# A helical minibinder against an Acinetobacter ASCH domain

The surface this binder covers, on an ASCH domain-containing protein from Acinetobacter, has two parts: a helix rich in aromatic side chains and, beside it, strands and loops that mix hydrophobic, polar and charged groups.

Target sequence: MIACVMSHLSKYIQSILYPEQPSEYQIIDKEEKIKEWFDGDVQVIGKMSLFQFENGTMIRKIEEHDAVPIEIEACREHWISYEVVTHQNQSGNITPKRIQFNSECREAFWLKYFQDENV

Starting binder: PSLMEILEELERRRDALWMTLNIMLHRAAQQGNKEIADIVEDLIRAVEPTFRPFHRLRKAIERQ

The binder's first helix lies against the target's Phe109, Trp110, Tyr113 and Phe114, reaching Met6 and His8. Its second follows the target from Pro96 to Asn102 and on to Trp79 and Glu64. All structures and changes in binding here come from computation, not experiment. Each step makes substitutions in the template, the best design so far.

## Step 1: D15L, I23S, A29S

This combination is predicted to impair binding severely, and no reliable complex emerges. In the template, Asp15 touches the target's Arg106, Ile23 its Tyr113, and Ala29 its Met6 and Thr95. The serines make hydrophobic contacts polar, while leucine removes a charge suited to arginine. Any of these could be responsible.

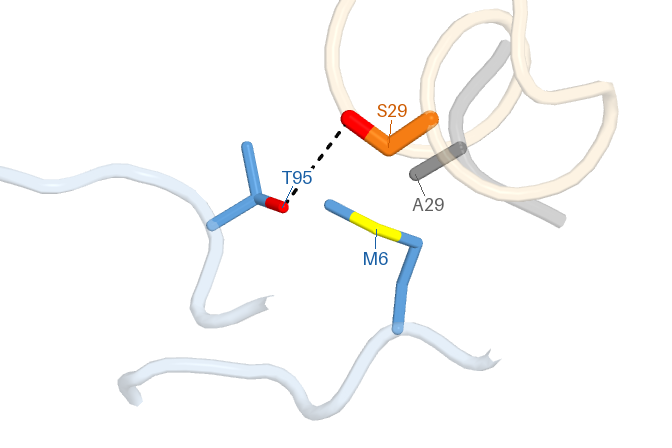
A29S near the target's Met6 and Thr95, with the old side chain gray, the new one orange and target residues blue. The close-ups each come from a single predicted structure, whose polar contacts are dashed; a bond that most other predictions lack is treated as absent in the text.

## Step 2: R45Q, F51L

Predicted binding is essentially unchanged, so the template stays. Gln45 keeps contact with the target's Arg98 without the like charge of arginine, and binder Glu48 now forms a salt bridge there. Leu51 retains the target's Trp79 and Asn102 and adds Gln100. These apparent gains bring no net advantage, and binder Leu25 loses touch with the target's Thr95.

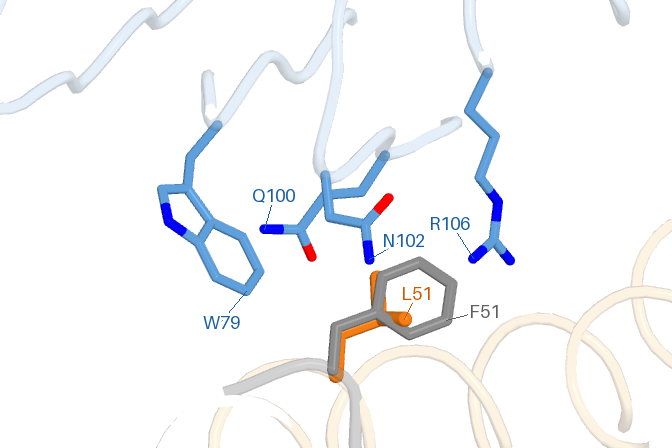
F51L with the target's Trp79, Gln100, Asn102 and Arg106.

## Step 3: L25N, F51L

The pair is predicted to improve binding and becomes the template. Leu25 rested against the target's Thr95 and Pro96; Asn25 instead hydrogen-bonds to Thr95, a natural partner for a small amide. Leu51 meets the target's Trp79 and Gln100, and the Glu48 bridge to target Arg98 appears again. Since F51L also featured in the neutral step 2, asparagine is the likelier contributor, though it is not tested alone.

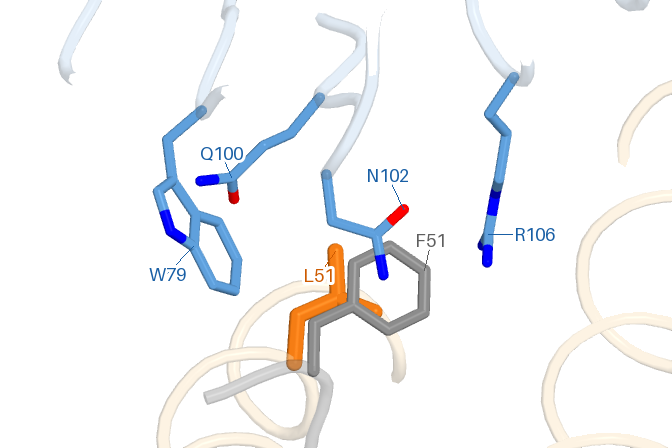
F51L shown against the target's Trp79, Gln100, Asn102 and Arg106.

## Step 4: W18Y, I23L, L51I

Together these are predicted to impair binding and are dropped. Trp18 spans the target's Ile99, Phe101, Arg106 and Trp110, whereas the smaller Tyr18 reaches only Ile99. Leu23 shifts from the target's Tyr113 to Phe114 and Glu117, while Ile51 stays on its Trp79. Binder Asn22 and Asn25 lose their hydrogen bonds, although His26 gains one, suggesting that the first helix sits differently.

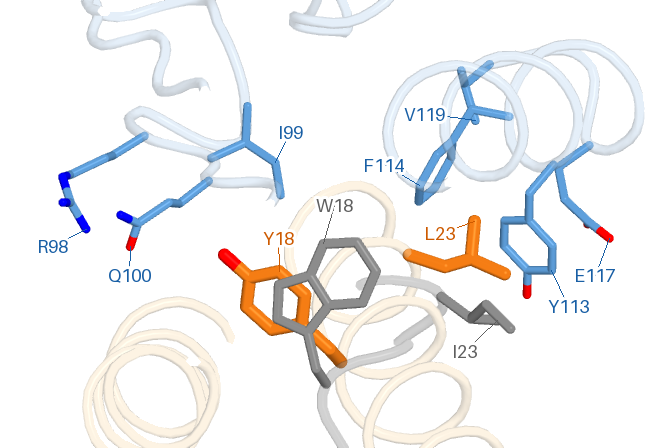
W18Y and I23L among target residues including Ile99, Tyr113, Phe114 and Glu117.

## Step 5: N22H, H26Y

Binding is predicted to improve, and both substitutions are carried forward. His22 preserves the hydrogen bond that asparagine made to the target's Trp110, and its ring extends to Ile99. Tyr26 keeps the target's His8, Phe114 and Glu117 and adds a hydrogen bond to Asn118. Both side chains offer more ring surface, which plausibly suits this aromatic patch.

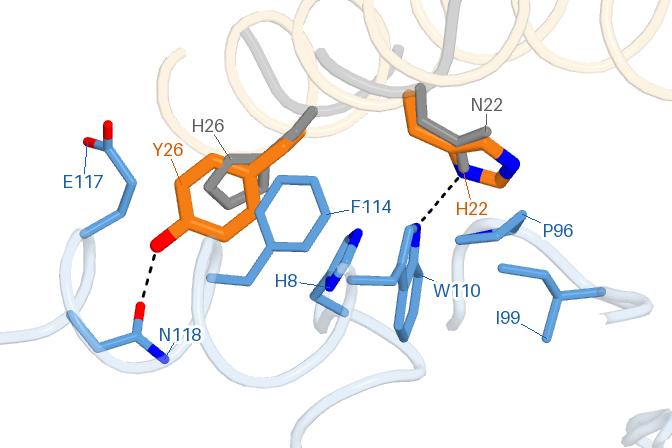
N22H and H26Y with target residues including His8, Ile99, Trp110, Phe114 and Asn118.

## Step 6: A29M, D42S, R45D

These three are predicted to improve binding, giving a new template. Ala29 touched only the target's Met6; the long, flexible methionine also reaches Ser7, His8 and Thr95. Asp45 forms a salt bridge with the target's Arg98, taking over from binder Glu48, where Arg45 had no stable contact. Position 42 stays clear of the target. Better filling and charge pairing could both contribute.

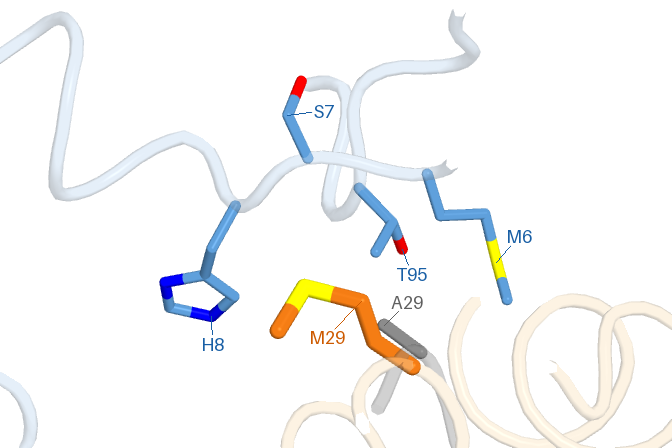
A29M beside the target's Met6, Ser7, His8 and Thr95.

## Step 7: H22N, N25L

Restoring these starting residues is predicted to impair binding, and the template stands. Asn22 still hydrogen-bonds to the target's Trp110 but gives up Pro96 and Ile99. Leu25 touches the target's Pro96 and cannot make the side-chain hydrogen bond to Thr95. This supports the histidine and asparagine as a pair, without apportioning the effect.

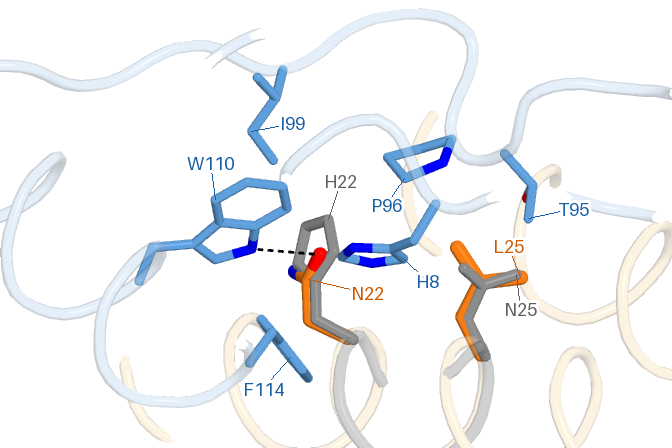
H22N and N25L with target residues including Thr95, Pro96, Ile99 and Trp110.

## Step 8: A37H, E48F, H55L

The prediction is that binding is greatly impaired, so none is kept. His37 engages the target's Met6 and Thr95, which alanine only grazed, and Phe48 spreads from its Ile99 to Arg98 and Gln100. Leu55 loses histidine's hydrogen bond to target Glu77 and its contact with Trp79. Binder Met29, Lys34 and Glu41 also lose contacts, so the added bulk may displace its neighbors.

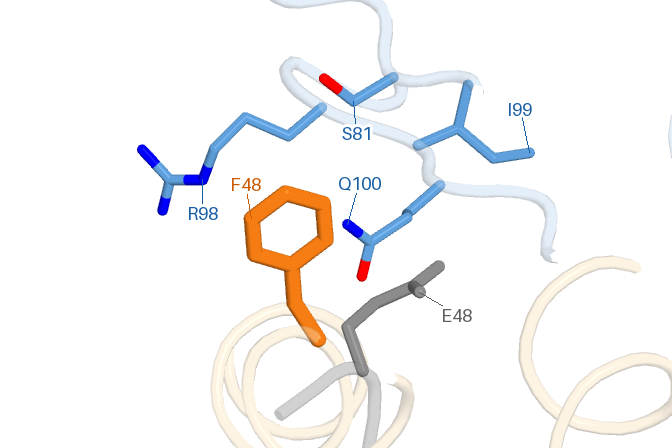
E48F with the target's Ser81, Arg98, Ile99 and Gln100.

## Step 9: A37T

This leaves predicted binding about where it was, and alanine is retained. Threonine makes fuller contact with the target's Met6 and Thr95. Elsewhere, binder Asp15 gains a salt bridge to target Arg106 while binder Arg27 loses one to Glu117. A little extra volume at position 37 seems tolerated but unrewarded.

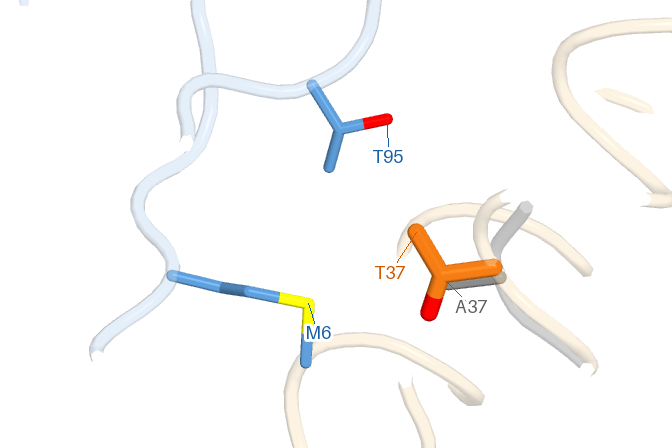
A37T next to the target's Met6 and Thr95.

## Step 10: E48G

Glycine here is predicted to improve binding and joins the template. Glu48 lay against the target's Ile99, whereas Gly48 only brushes Gln100. Binder Glu41 and Asp45 gain packing against the target's Lys97 and Arg98, although binder contacts with its Glu117 and the hydrogen bond to Glu77 lapse. Glycine usually costs helix stability, but removing the side chain may let this helix settle against the strand.

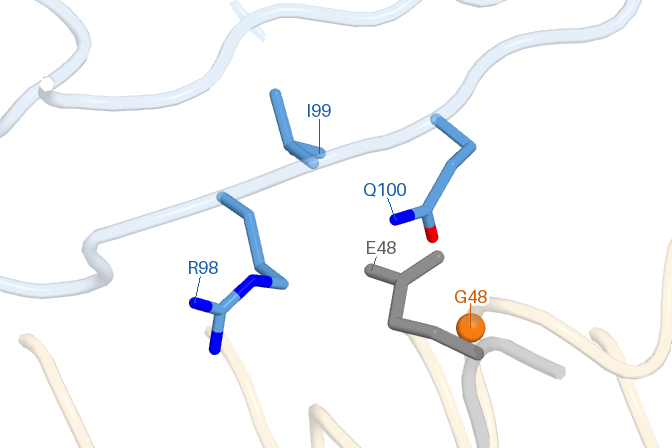
E48G opposite the target's Arg98, Ile99 and Gln100.

## Step 11: L51I

No appreciable change in binding is predicted, and leucine stays. Isoleucine covers the same target residues, Trp79, Gln100, Phe101 and Asn102, so the site seems indifferent to branching. By inference, the loss in step 4 more likely came from W18Y or I23L.

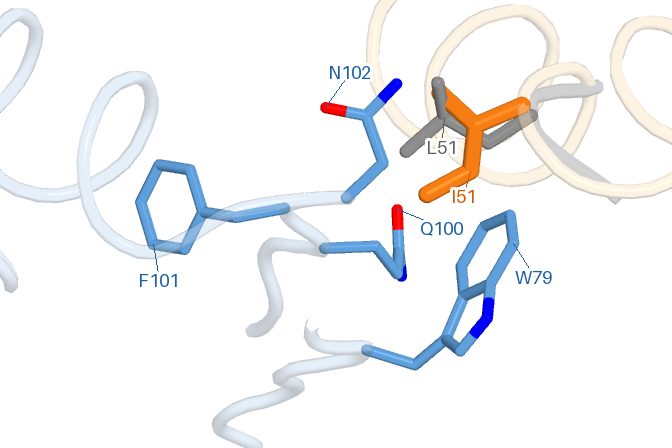
L51I with the target's Trp79, Gln100, Phe101 and Asn102.

## Step 12: I23S, E41K, L51Q

This set is predicted to impair binding heavily and is discarded, with no dependable placement of the binder. Template Glu41 hydrogen-bonds to the target's Thr95 and the Lys97 backbone; lysine would bring positive charge to an already basic stretch. Ser23 and Gln51 put polar groups where hydrophobic ones met the target's Tyr113 and Trp79. I23S also appeared in step 1, which makes it suspect without isolating it.

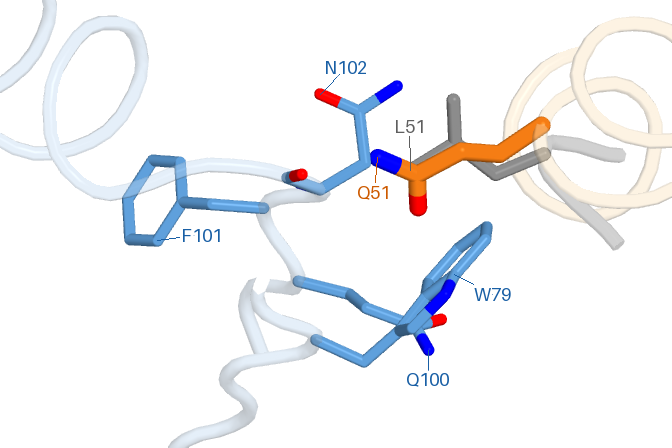
L51Q near the target's Trp79, Gln100, Phe101 and Asn102.

## Step 13: N25D, L51G

A large impairment of binding is predicted, and the template is kept. The complex is too uncertain to read new contacts. Aspartate lacks the hydrogen-bond donor of Asn25 and adds charge beside the target's Thr95, while glycine removes the side chain covering its Trp79 and Phe101. Either could be costly.

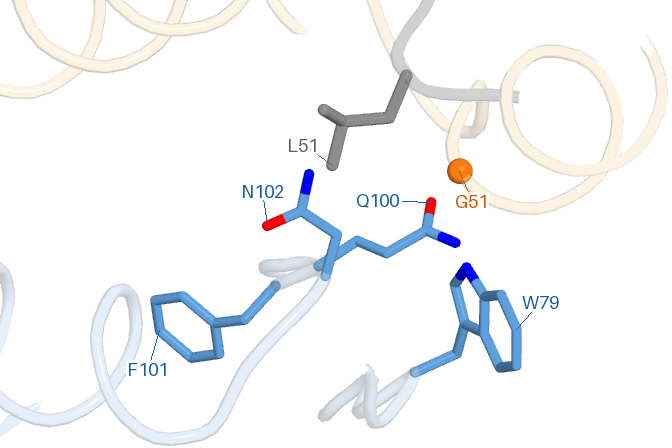
L51G facing the target's Trp79, Gln100, Phe101 and Asn102.

## Step 14: W18E, N25R, E41F

These are predicted to impair binding drastically, yielding no credible arrangement, and are rejected. Glu18 replaces the indole lying against the target's Ile99, Phe101 and Trp110 with a charge. Arg25 is much longer than the asparagine that bonded to target Thr95, and Phe41 has no polar group for the Lys97 backbone. Each looks mismatched, but their effects cannot be separated.

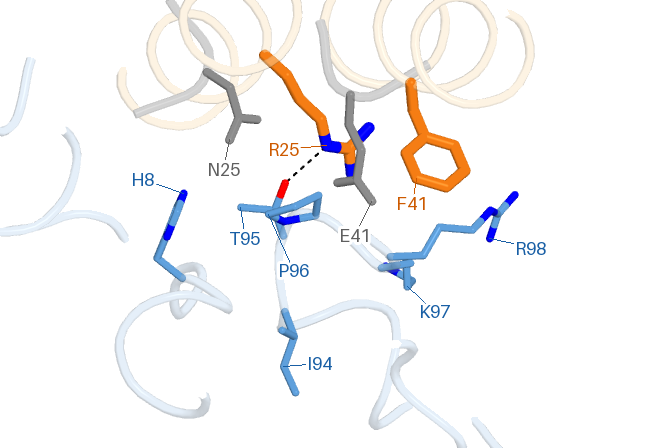
E41F and N25R with target residues including His8, Thr95, Pro96 and Lys97.

## Step 15: H22A, Y26S

Predicted binding is sharply impaired, so the template holds. No trustworthy structure results, but the old contacts suggest a reason. These rings cover the target's His8, Ile99, Trp110 and Phe114, and two small side chains would leave that surface bare while forfeiting the hydrogen bond to Trp110.

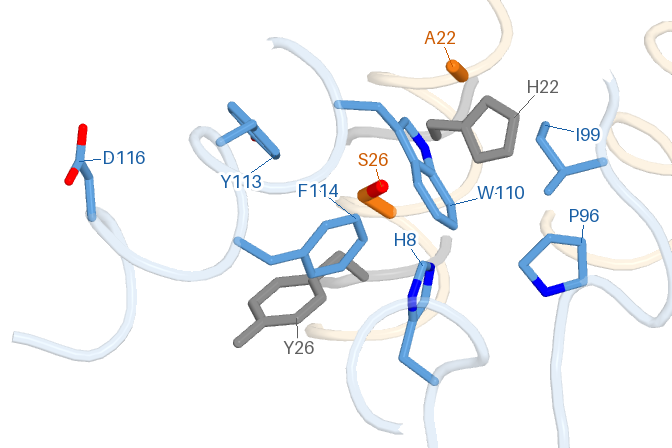
H22A and Y26S with target residues including His8, Ile99, Trp110 and Phe114.

## Step 16: K34R, D45K, R52K

The trio is predicted to impair binding markedly and is set aside; the binder's position becomes uncertain. Lys34 touched the target's Met6, and Arg52 paired with its Glu64 while lying against Trp79. Both swaps conserve charge. D45K reverses it opposite the target's Arg98 and is the obvious suspect, though earlier designs accommodated arginine at 45, so repulsion may not explain everything.

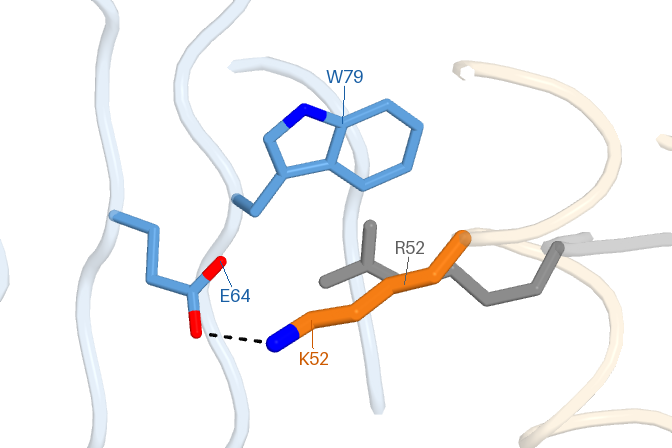
R52K beside the target's Glu64 and Trp79.

## Step 17: L51N, R52M

This pair is predicted to impair binding and is not adopted. Asn51 keeps the target's Trp79 but loses Gln100, Phe101 and Asn102. Met52 also stays on Trp79 but cannot form the salt bridge to target Glu64. Touching the tryptophan is apparently not enough without the surrounding packing or charge pair.

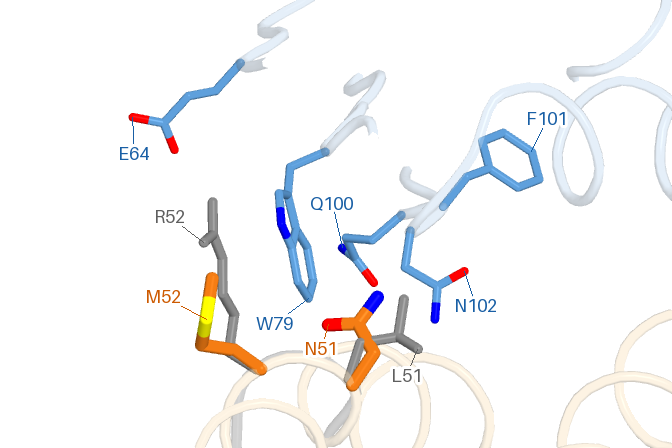
L51N and R52M with the target's Glu64, Trp79, Gln100, Phe101 and Asn102.

## Step 18: Y26F

Binding is predicted to be much the same, and tyrosine remains. Phenylalanine keeps the target's His8 and Phe114 and also touches Glu117 and Asn118. The hydroxyl appears dispensable, leaving the ring as the likely useful feature.

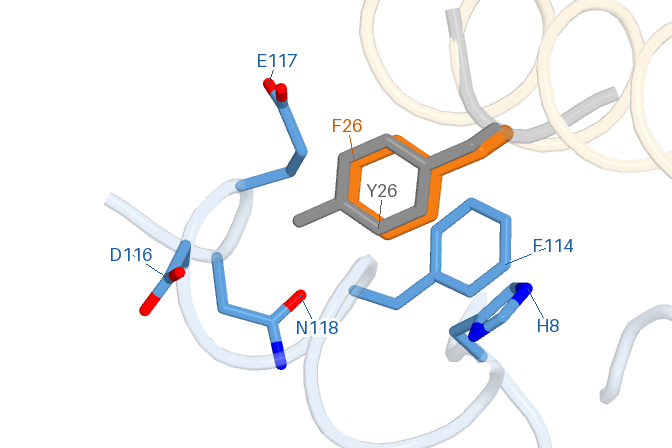
Y26F with the target's His8, Phe114, Asp116, Glu117 and Asn118.

## Step 19: E41D

The predicted effect on binding is negligible, so glutamate stays. The shorter aspartate loses the hydrogen bond to the target's Thr95 but keeps Pro96, Lys97 and the bond to the Lys97 backbone. Either acid seems to serve.

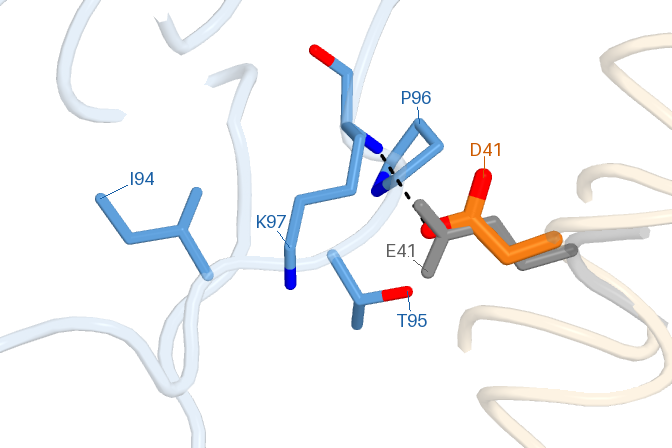
E41D with the target's Ile94, Thr95, Pro96 and Lys97.

## What this target wants

The best design is the template from step 10, carrying N22H, L25N, H26Y, A29M, D42S, R45D, E48G and F51L. Its interface is modelled with confidence, and it is predicted to bind far better than the starting design.

Final binder: PSLMEILEELERRRDALWMTLHIMNYRAMQQGNKEIADIVESLIDAVGPTLRPFHRLRKAIERQ

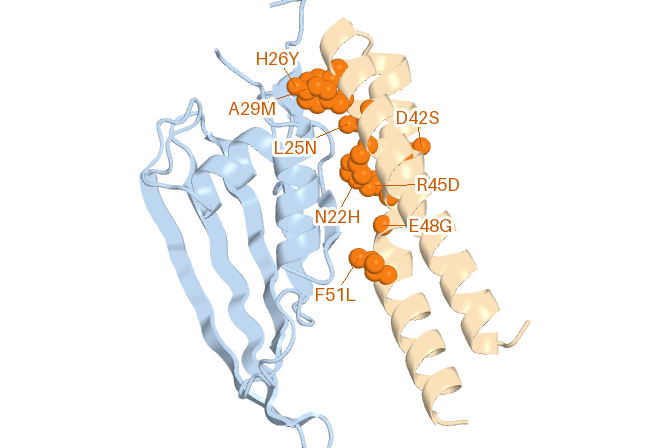
The final complex, with the target pale blue, the binder pale orange and side chains that differ from the start as orange spheres.

On the binder's first helix, the predictions favor broad coverage of the target's aromatic patch: Trp18 against Ile99, Phe101 and Trp110, a hydrogen-bonding histidine at 22, and tyrosine or phenylalanine at 26. Binder Met19, never varied, and Ile23 cover the target's Tyr113. Toward the edge, the favored designs have a small neutral amide at 25 for the target's Thr95 and methionine at 29 reaching its Met6 and His8.

On the second helix, they favor acids at 41 and 45, facing the target's Lys97 and Arg98, and glycine at 48. Leucine or isoleucine suits position 51 over the target's Trp79, with binder Arg52 alongside pairing with target Glu64.

The predictions disfavor designs that shrink the rings at 18, 22 and 26, put polar residues at 23 or 51, place lysine at 41 or 45, or add large rings at 37 and 48. These warnings come from combined substitutions, so they are firmer as patterns than as verdicts on any one residue.